A tryptophan, the only one in the binding site, sits among leucines and alanines on a largely helical face of the flagellar export chaperone FliS from Nocardioidaceae. This protein is the target, and the binder is an antibody Fv. Every structure and every effect on binding described here is computed, not measured.

Target sequence: MNALTAHAAYQSNAVSTASPARLLVMLLERLVLDVERGRGAQQLGDWESAHKHLIHAQDIVLELESSLQVDKMQGGAELAALYAFLRNQLVQANIRRDPQLSTEALGLAQQMCDTWREAAMAAAIQ

Starting Fv: VH: QVQLQESGPGLVKPSQTLSLTCSFSGFSLPFPFLAVGWIRQPSGKGLEWLAYIMIYDIKIYNPSLKSRLTISKDTSKNQVSLKITSVTAADTAVYFCARSLAFHIDYWGQGTLVTVSS VL: DIQMTQSTSSLSASVGDRVTITCRASQRIYYPLAWYQQKPGKAVKLLIYYASLLQSGVPSRFSGSGSGTDYTLTISSLQQEDFATYFCQQSLGKTATFGQGTKLEIK

Structure prediction before any mutation:
Amino acid sequence: MNALTAHAAYQSNAVSTASPARLLVMLLERLVLDVERGRGAQQLGDWESAHKHLIHAQDIVLELESSLQVDKMQGGAELAALYAFLRNQLVQANIRRDPQLSTEALGLAQQMCDTWREAAMAAAIQ
Amino acid sequence: QVQLQESGPGLVKPSQTLSLTCSFSGFSLPFPFLAVGWIRQPSGKGLEWLAYIMIYDIKIYNPSLKSRLTISKDTSKNQVSLKITSVTAADTAVYFCARSLAFHIDYWGQGTLVTVSS
Amino acid sequence: DIQMTQSTSSLSASVGDRVTITCRASQRIYYPLAWYQQKPGKAVKLLIYYASLLQSGVPSRFSGSGSGTDYTLTISSLQQEDFATYFCQQSLGKTATFGQGTKLEIK
Repeated sequence: MNALTAHAAYQSNAVSTASPARLLVMLLERLVLDVERGRGAQQLGDWESAHKHLIHAQDIVLELESSLQVDKMQGGAELAALYAFLRNQLVQANIRRDPQLSTEALGLAQQMCDTWREAAMAAAIQ
Repeated sequence: QVQLQESGPGLVKPSQTLSLTCSFSGFSLPFPFLAVGWIRQPSGKGLEWLAYIMIYDIKIYNPSLKSRLTISKDTSKNQVSLKITSVTAADTAVYFCARSLAFHIDYWGQGTLVTVSS
Repeated sequence: DIQMTQSTSSLSASVGDRVTITCRASQRIYYPLAWYQQKPGKAVKLLIYYASLLQSGVPSRFSGSGSGTDYTLTISSLQQEDFATYFCQQSLGKTATFGQGTKLEIK
């Protein structure tokens, strides 16, 4: 199975102009950025900005969860559980105004983003 | 019904190359968060991760052992192989094949003992 | 480089006891701490993943908790089949490290 096949486990949006693999990586890159900005705002005590960024991050994770067709890939249920775990971490980081929880969520988001980016790059060379 | 079964030489002489094969069933490597790899345990000691291999031959090695390790796969046979060069008595261990999914190991093989002796 | 420390190498307990096994990371870990059970002659078994989620088929007497650097595995009412060695494991980045193990023995 190649990276395009793995990315096909996500439902495509009808109006997208990017490939499914590119869209997944773009969503994960935006997720990382949102968590970075949310943490930065928390560190400055800018709670309104922190809330805005962390809510947007949660919305991205929810999109990843809802577009994943778990029955179309081995390990889909476990990947969905990973997304749910991350979303809960982002909820707690926001509610508790805790930049350390945001740092933990950022690490997980970054690993997920890097993993899919590496898979997309490997598939392009093949 | 995920299953992993190790196959190895049992006994290897020092300085030789140790070759291990894992045959697995009940799954394939369909996406990047799913990997098959190797973990070892010397007698009476803890567990040491060696390597994982994923879709598109993405390979991850334990940095302390990387120069001696080669992991490969044969997807048509559902097999993953590990080679360890220049073995010494320190490489005597039980070798486990394992499946990693979403950053944890959900299935382990039974293990195969490899003894390095002259 | 992250080290996982299980400060207790051996623990004695009786059937019915509540048992807690601890694991400490040398730095804060982002997430996935897992607990494994190893018995002689048997395959290693996953018990807990993501610090607190119970693997399918694992009895509910097992639970996991913790965050940051400190994590615990709890067995609420120890059974005869629970005497084994327990390992914690973290995966930061793409590497994996294990604690040294805690052997749970009959008192």

Binder residues carry H: for the heavy chain or L: for the light chain, and target residues have no prefix. Numbering is sequential along each chain. Each variant is compared with the template, the best design so far.

At the outset, CDR-H1 covers W116 and the M73–G75 loop, while CDR-H3 lies against E78, L82 and L108. The light chain forms salt bridges to E104 and E118.

## Variant 1: H:S28Y

If H:S28Y is introduced into CDR-H1, binding is predicted to weaken. The serine only grazes Q74, and the tyrosine cannot be placed reliably, so the cause is uncertain. A large ring may be hard to accommodate beside this target loop. The serine stays.

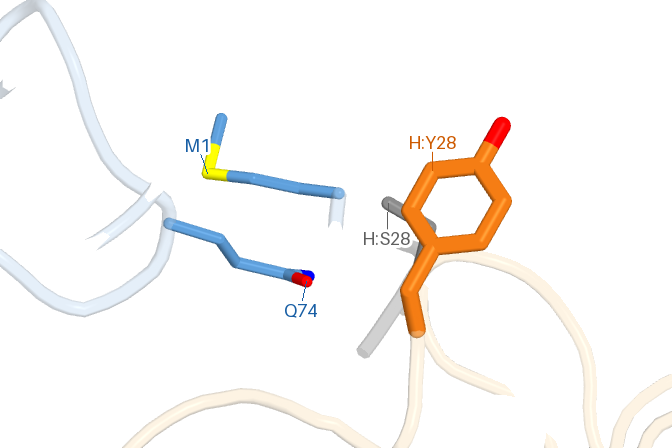
H:S28Y near M1 and Q74, with the old side chain in gray, the new one in orange and target residues in blue. In every panel, a dashed line is a polar contact in that particular model; some don't hold up in repeat predictions, and the text doesn't count them.

## Variant 2: H:L101K

H:L101K, in CDR-H3, appears detrimental to predicted binding. The leucine rests against G75 and E78. Lysine could in principle pair with that glutamate, but the model finds no dependable arrangement for it, so there is no evidence of a salt bridge. The template is unchanged.

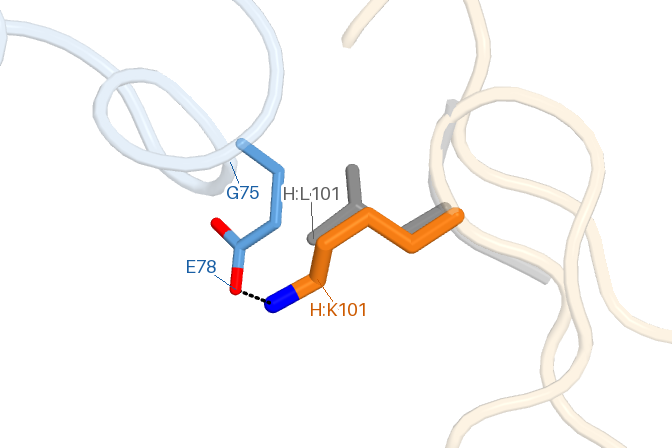
H:L101K beside target residues G75 and E78.

## Variant 3: H:P30D

Due to H:P30D, the modelled interaction is greatly reinforced. The CDR-H1 proline packs against Q74, whereas the aspartate only brushes it. Elsewhere, H:Y56 gains contact with Q126 and H:F103 with M112, while L:Y31 loses its hydrogen bond to Q111.

The local contacts do not explain so large a gain. Removing the proline's backbone constraint may let the Fv settle differently. This variant becomes the template.

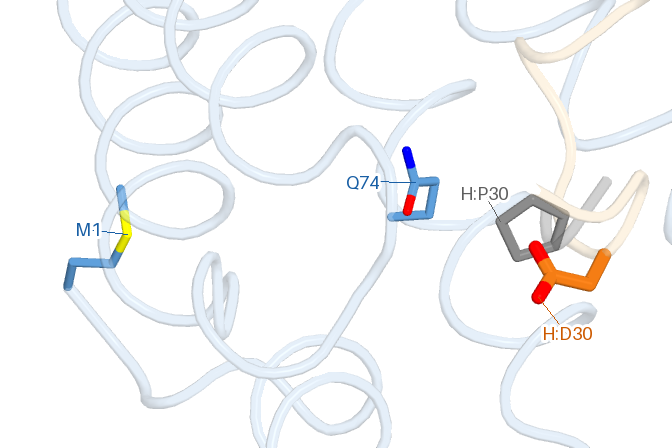
H:P30D with target residues M1 and Q74.

## Variant 4: H:L101N

With H:L101N in place, the target is predicted to be engaged about as well as by the template. Asparagine gives up the leucine's contact with G75 but stays against E78 and hydrogen-bonds to it. The polar bond plausibly offsets the lost packing. Leucine is retained.

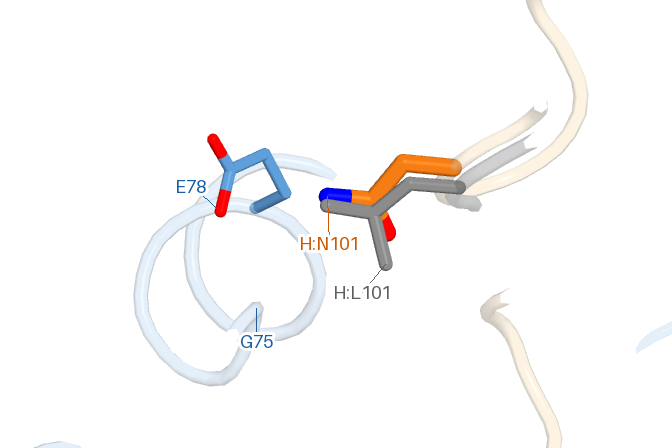
H:L101N beside target residues G75 and E78.

## Variant 5: H:F103T

If H:F103T is introduced into CDR-H3, binding is expected to weaken sharply. The phenylalanine lies across L82, L108, Q111 and M112, a mostly hydrophobic patch. Threonine has no trustworthy placement, and is probably too short and polar to cover that surface. The substitution is dropped.

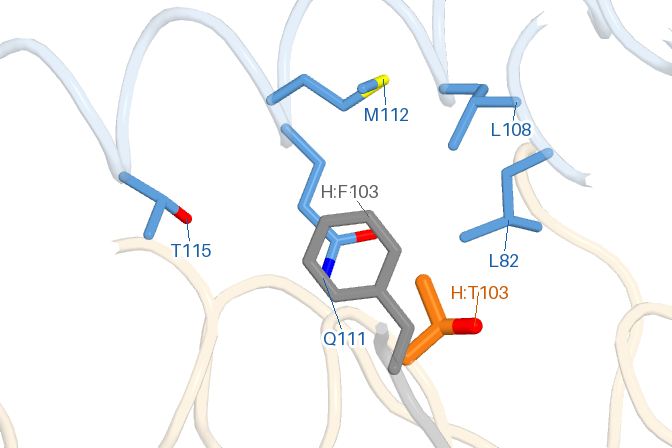
H:F103T among target residues L82, L108, Q111, M112 and T115.

## Variant 6: H:F27N

H:F27N appears inconsequential for computed binding. The CDR-H1 phenylalanine leans on Q74, which asparagine scarcely reaches. Packing a ring against this polar loop residue seems to contribute little. The template keeps its phenylalanine.

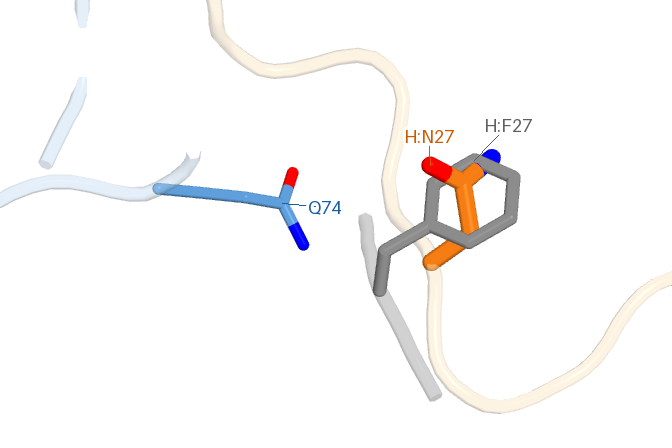
H:F27N next to target residue Q74.

## Variant 7: H:I58V

Due to H:I58V, the predicted interaction is undermined. In CDR-H2, isoleucine contacts E118 and A122, while valine, one carbon smaller, only skims them. L:Y50 picks up A81, but L:R28 loses a hydrogen bond to Q100 and L:Y31 loses contact with F85. The shorter reach probably matters, though these light-chain shifts may contribute. Isoleucine stays.

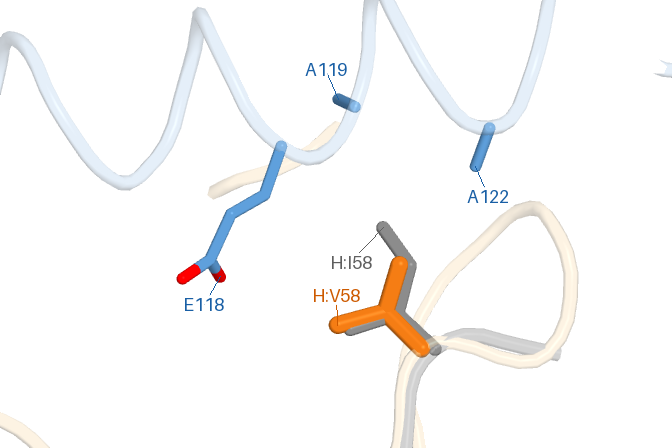
H:I58V with target residues E118, A119 and A122.

## Variant 8: H:F27L

With H:F27L in place, modelled engagement of the target roughly matches the template's. Leucine, like asparagine, keeps only a trace of the ring's contact with Q74. Since polar and aliphatic replacements fare alike, the position seems tolerant. The substitution is not carried forward.

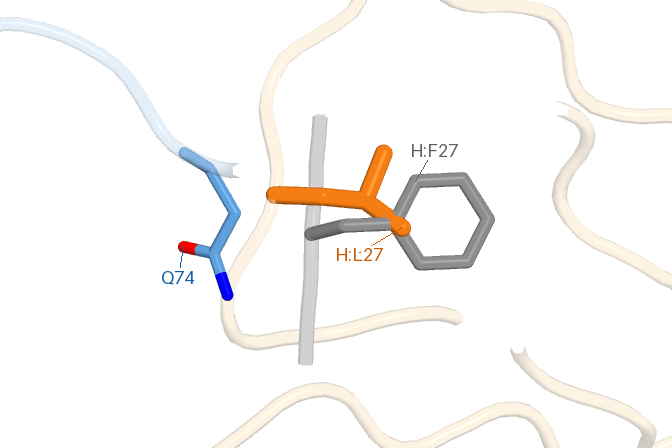
H:F27L next to target residue Q74.

## Variant 9: H:H104R

If H:H104R is introduced into CDR-H3, binding is predicted to improve. Histidine has no persistent target contact, whereas arginine lies against E78. H:A102 also gains E78 and L:Y31 gains Q111. In exchange, H:F27 leaves Q74, L:Y31 leaves F85, and the hydrogen bond from L:R28 to Q100 disappears.

A long, positive side chain plausibly suits the acidic E78, although the model shows packing and no salt bridge. This variant becomes the template.

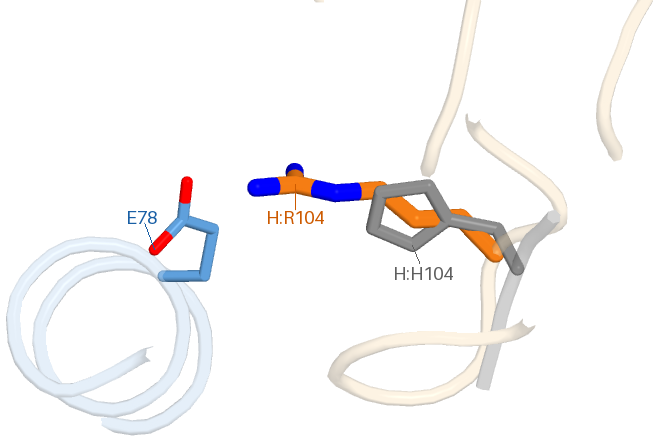
H:H104R beside target residue E78.

## Variant 10: H:Y56L

H:Y56L appears strongly detrimental to predicted binding. The CDR-H2 tyrosine spans A122, A123 and Q126 at the target's C-terminal end. Leucine keeps the alanines but loses Q126, suggesting that the ring's breadth and reach matter beyond simple hydrophobicity. Tyrosine is retained.

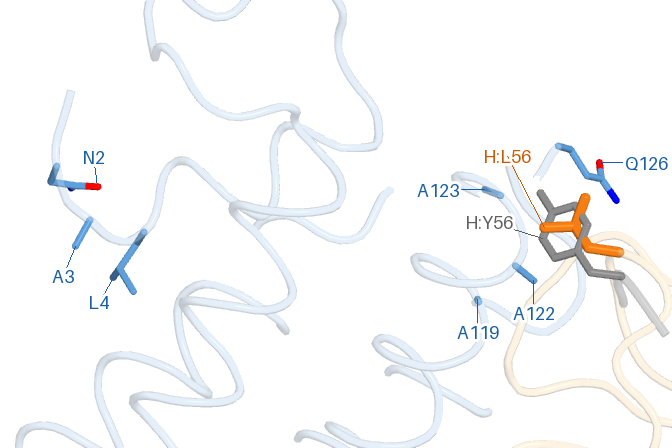
H:Y56L with target residues N2, A3, L4, A119, A122, A123 and Q126.

## Variant 11: H:S28I

H:S28I leaves the modelled interaction essentially undisturbed. Both the template's serine and the new isoleucine hydrogen-bond to Q74 through the backbone, which probably explains why this exchange matters little. The earlier tyrosine result suggests that the tolerance has limits. Serine stays.

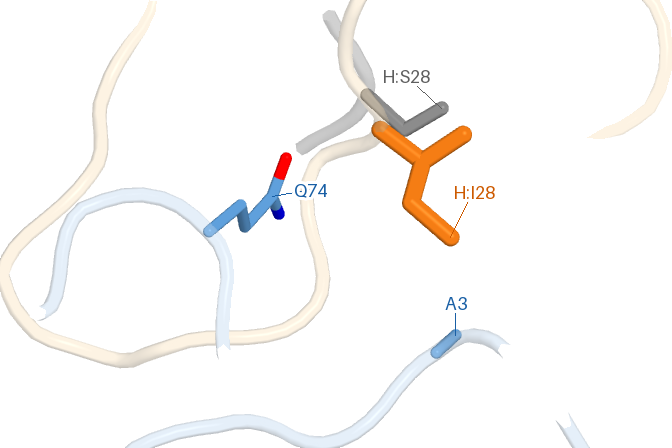
H:S28I near target residues A3 and Q74.

## Variant 12: H:F33N

With H:F33N in place, the target is predicted to be engaged far worse than by the template. This CDR-H1 phenylalanine nestles against L79, L82, M112, T115 and W116. Asparagine makes only glancing contact with L79, T115 and W116, and likely leaves the hydrophobic surface around the tryptophan poorly covered. The template is unchanged.

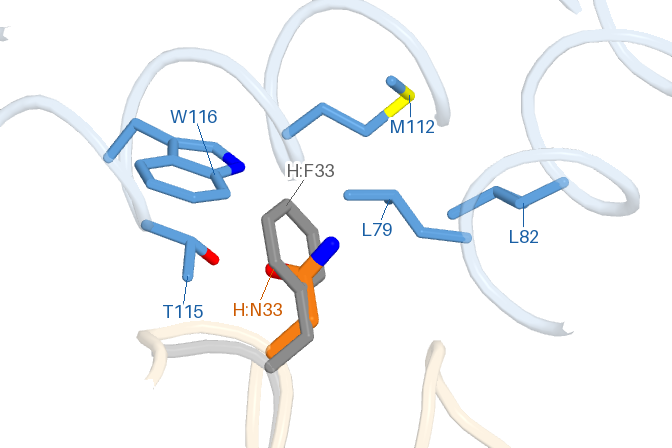
H:F33N among target residues L79, L82, M112, T115 and W116.

## Variant 13: H:P32Q

If H:P32Q is introduced into CDR-H1, binding is expected to weaken. Proline sits against W116 and A119. Glutamine keeps both and adds T115, so lost contacts do not explain the result. Proline may hold the loop in a useful shape, or suit the tryptophan better than a flexible amide does. It is retained.

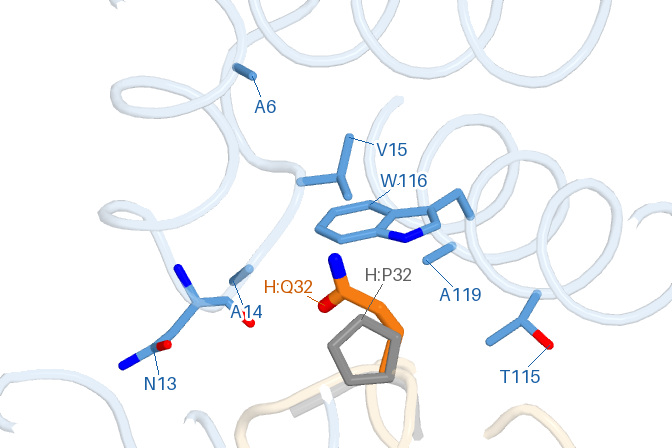
H:P32Q with nearby target residues, including N13, T115, W116 and A119.

## Variant 14: H:I60H

H:I60H appears beneficial to computed binding. The CDR-H2 isoleucine makes no lasting contact with the target, while histidine packs against E118 and hydrogen-bonds to it. The gain probably comes from giving the carboxylate a polar partner, which a hydrocarbon side chain cannot be. The substitution joins the template.

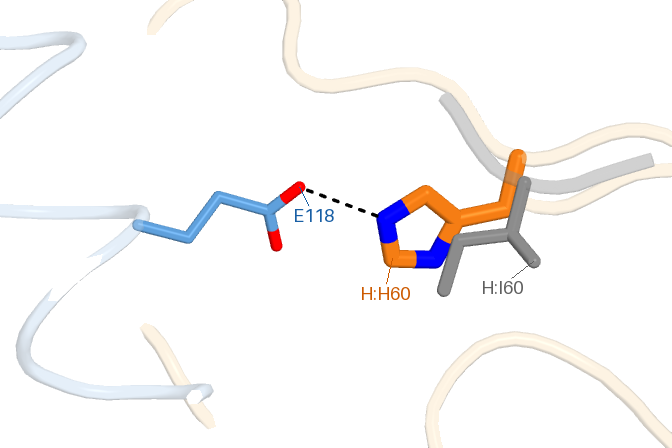
H:I60H beside target residue E118.

## Variant 15: L:P32L

Due to L:P32L, the predicted interaction is reinforced. The CDR-L1 proline has no consistent partner on the target, but leucine reaches L108 and Q111. Contacts shift elsewhere too: H:P32 gains Y10 and L:R28 packs against T103 and E104, while H:F33 loses M112 and H:F103 loses L108 and M112.

Leucine seems to take over hydrophobic coverage of L108, although the wider rearrangement may also contribute. This variant becomes the template.

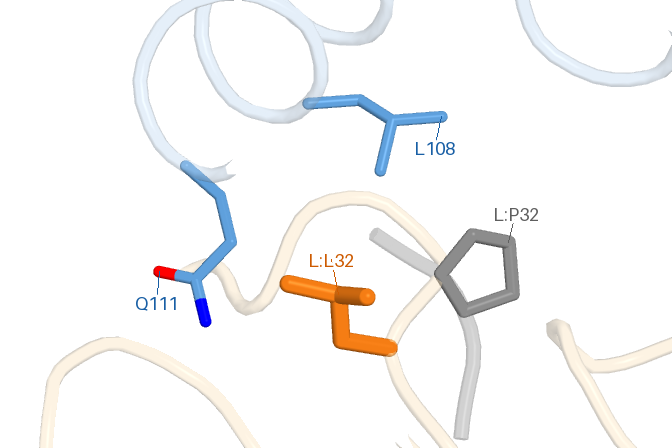
L:P32L with target residues L108 and Q111, the old binder laid onto the new pose.

## Variant 16: L:Y30A

With L:Y30A in place, the target is expected to be engaged about as well as by the template. The CDR-L1 tyrosine contacts E104 and G107, and alanine contacts G107 and L108. H:I58 gains A119, while H:F31 loses L79, H:P32 loses Y10 and L:R28 loses T103. These changes seem to balance, suggesting that the ring is dispensable. The template nevertheless keeps tyrosine.

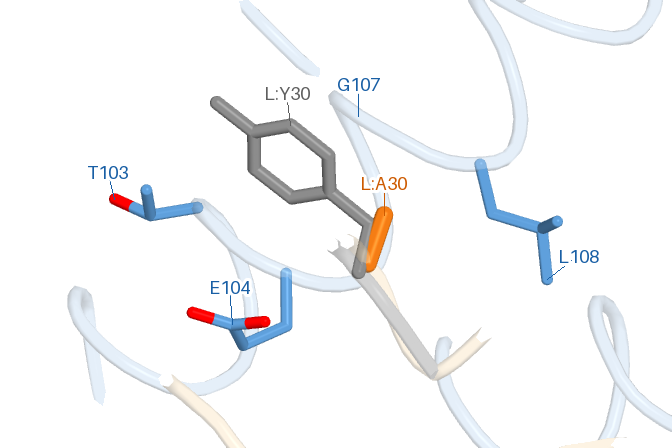
L:Y30A near target residues T103, E104, G107 and L108.

## Variant 17: L:Y31S

If L:Y31S is introduced into CDR-L1, predicted binding stays about the same. Tyrosine touches F85, Q89 and E104 and hydrogen-bonds to Q89, whereas serine keeps only F85. H:P32 also loses Y10, but L:R28 gains a hydrogen bond to Q100, which may partly compensate. The substitution is not carried forward.

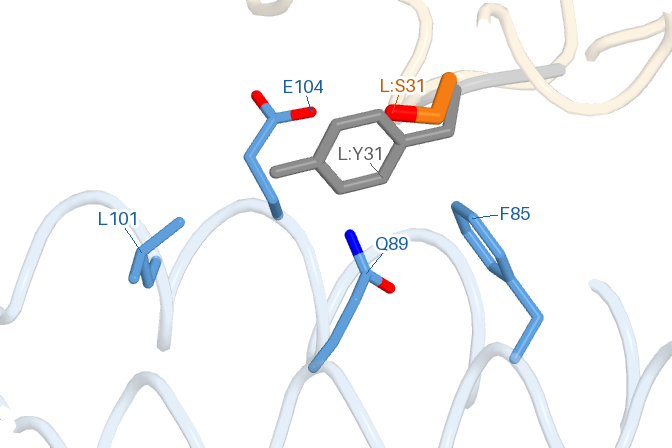
L:Y31S with target residues F85, Q89, L101 and E104.

## The resulting design

The best design overall is variant 15, which carries H:P30D, H:I60H, H:H104R and L:P32L. It is predicted to bind far better than the starting Fv, and its interface is modelled with confidence.

Final Fv: VH: QVQLQESGPGLVKPSQTLSLTCSFSGFSLDFPFLAVGWIRQPSGKGLEWLAYIMIYDIKHYNPSLKSRLTISKDTSKNQVSLKITSVTAADTAVYFCARSLAFRIDYWGQGTLVTVSS VL: DIQMTQSTSSLSASVGDRVTITCRASQRIYYLLAWYQQKPGKAVKLLIYYASLLQSGVPSRFSGSGSGTDYTLTISSLQQEDFATYFCQQSLGKTATFGQGTKLEIK

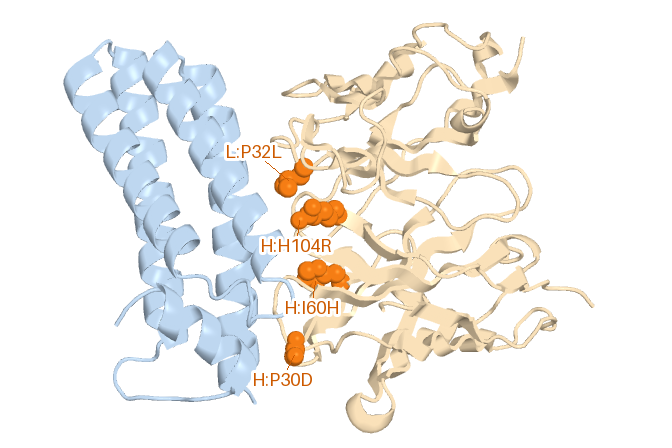
The whole final complex, with the target in pale blue, the binder in pale orange and the side chains that differ from the start as orange spheres.

## What the target wants

The predictions favor aromatic side chains at three heavy-chain positions: H:F33 against L79, L82 and W116, H:F103 against L82 and Q111, and H:Y56 along A119, A122, A123 and Q126. The non-aromatic replacement tried at each carries a large predicted cost. Around them, the models prefer nonpolar packing from H:P32 at W116, H:I58 at E118 and A122, and L:L32 at L108.

Near the target's glutamates, they favor arginine at H:104 against E78 and a hydrogen-bonding histidine at H:60 against E118. Aspartate is strongly preferred to proline at H:30. It hydrogen-bonds to Q74 in the final model, though its advantage appears before that bond does.

H:27, L:30 and L:31 tolerate the smaller residues tried, H:28 accepts isoleucine, and H:101 accepts asparagine. The predictions argue against shrinking the three aromatic anchors or H:I58, and against tyrosine at H:28, glutamine at H:32 or lysine at H:101, despite the negative charge of nearby E78.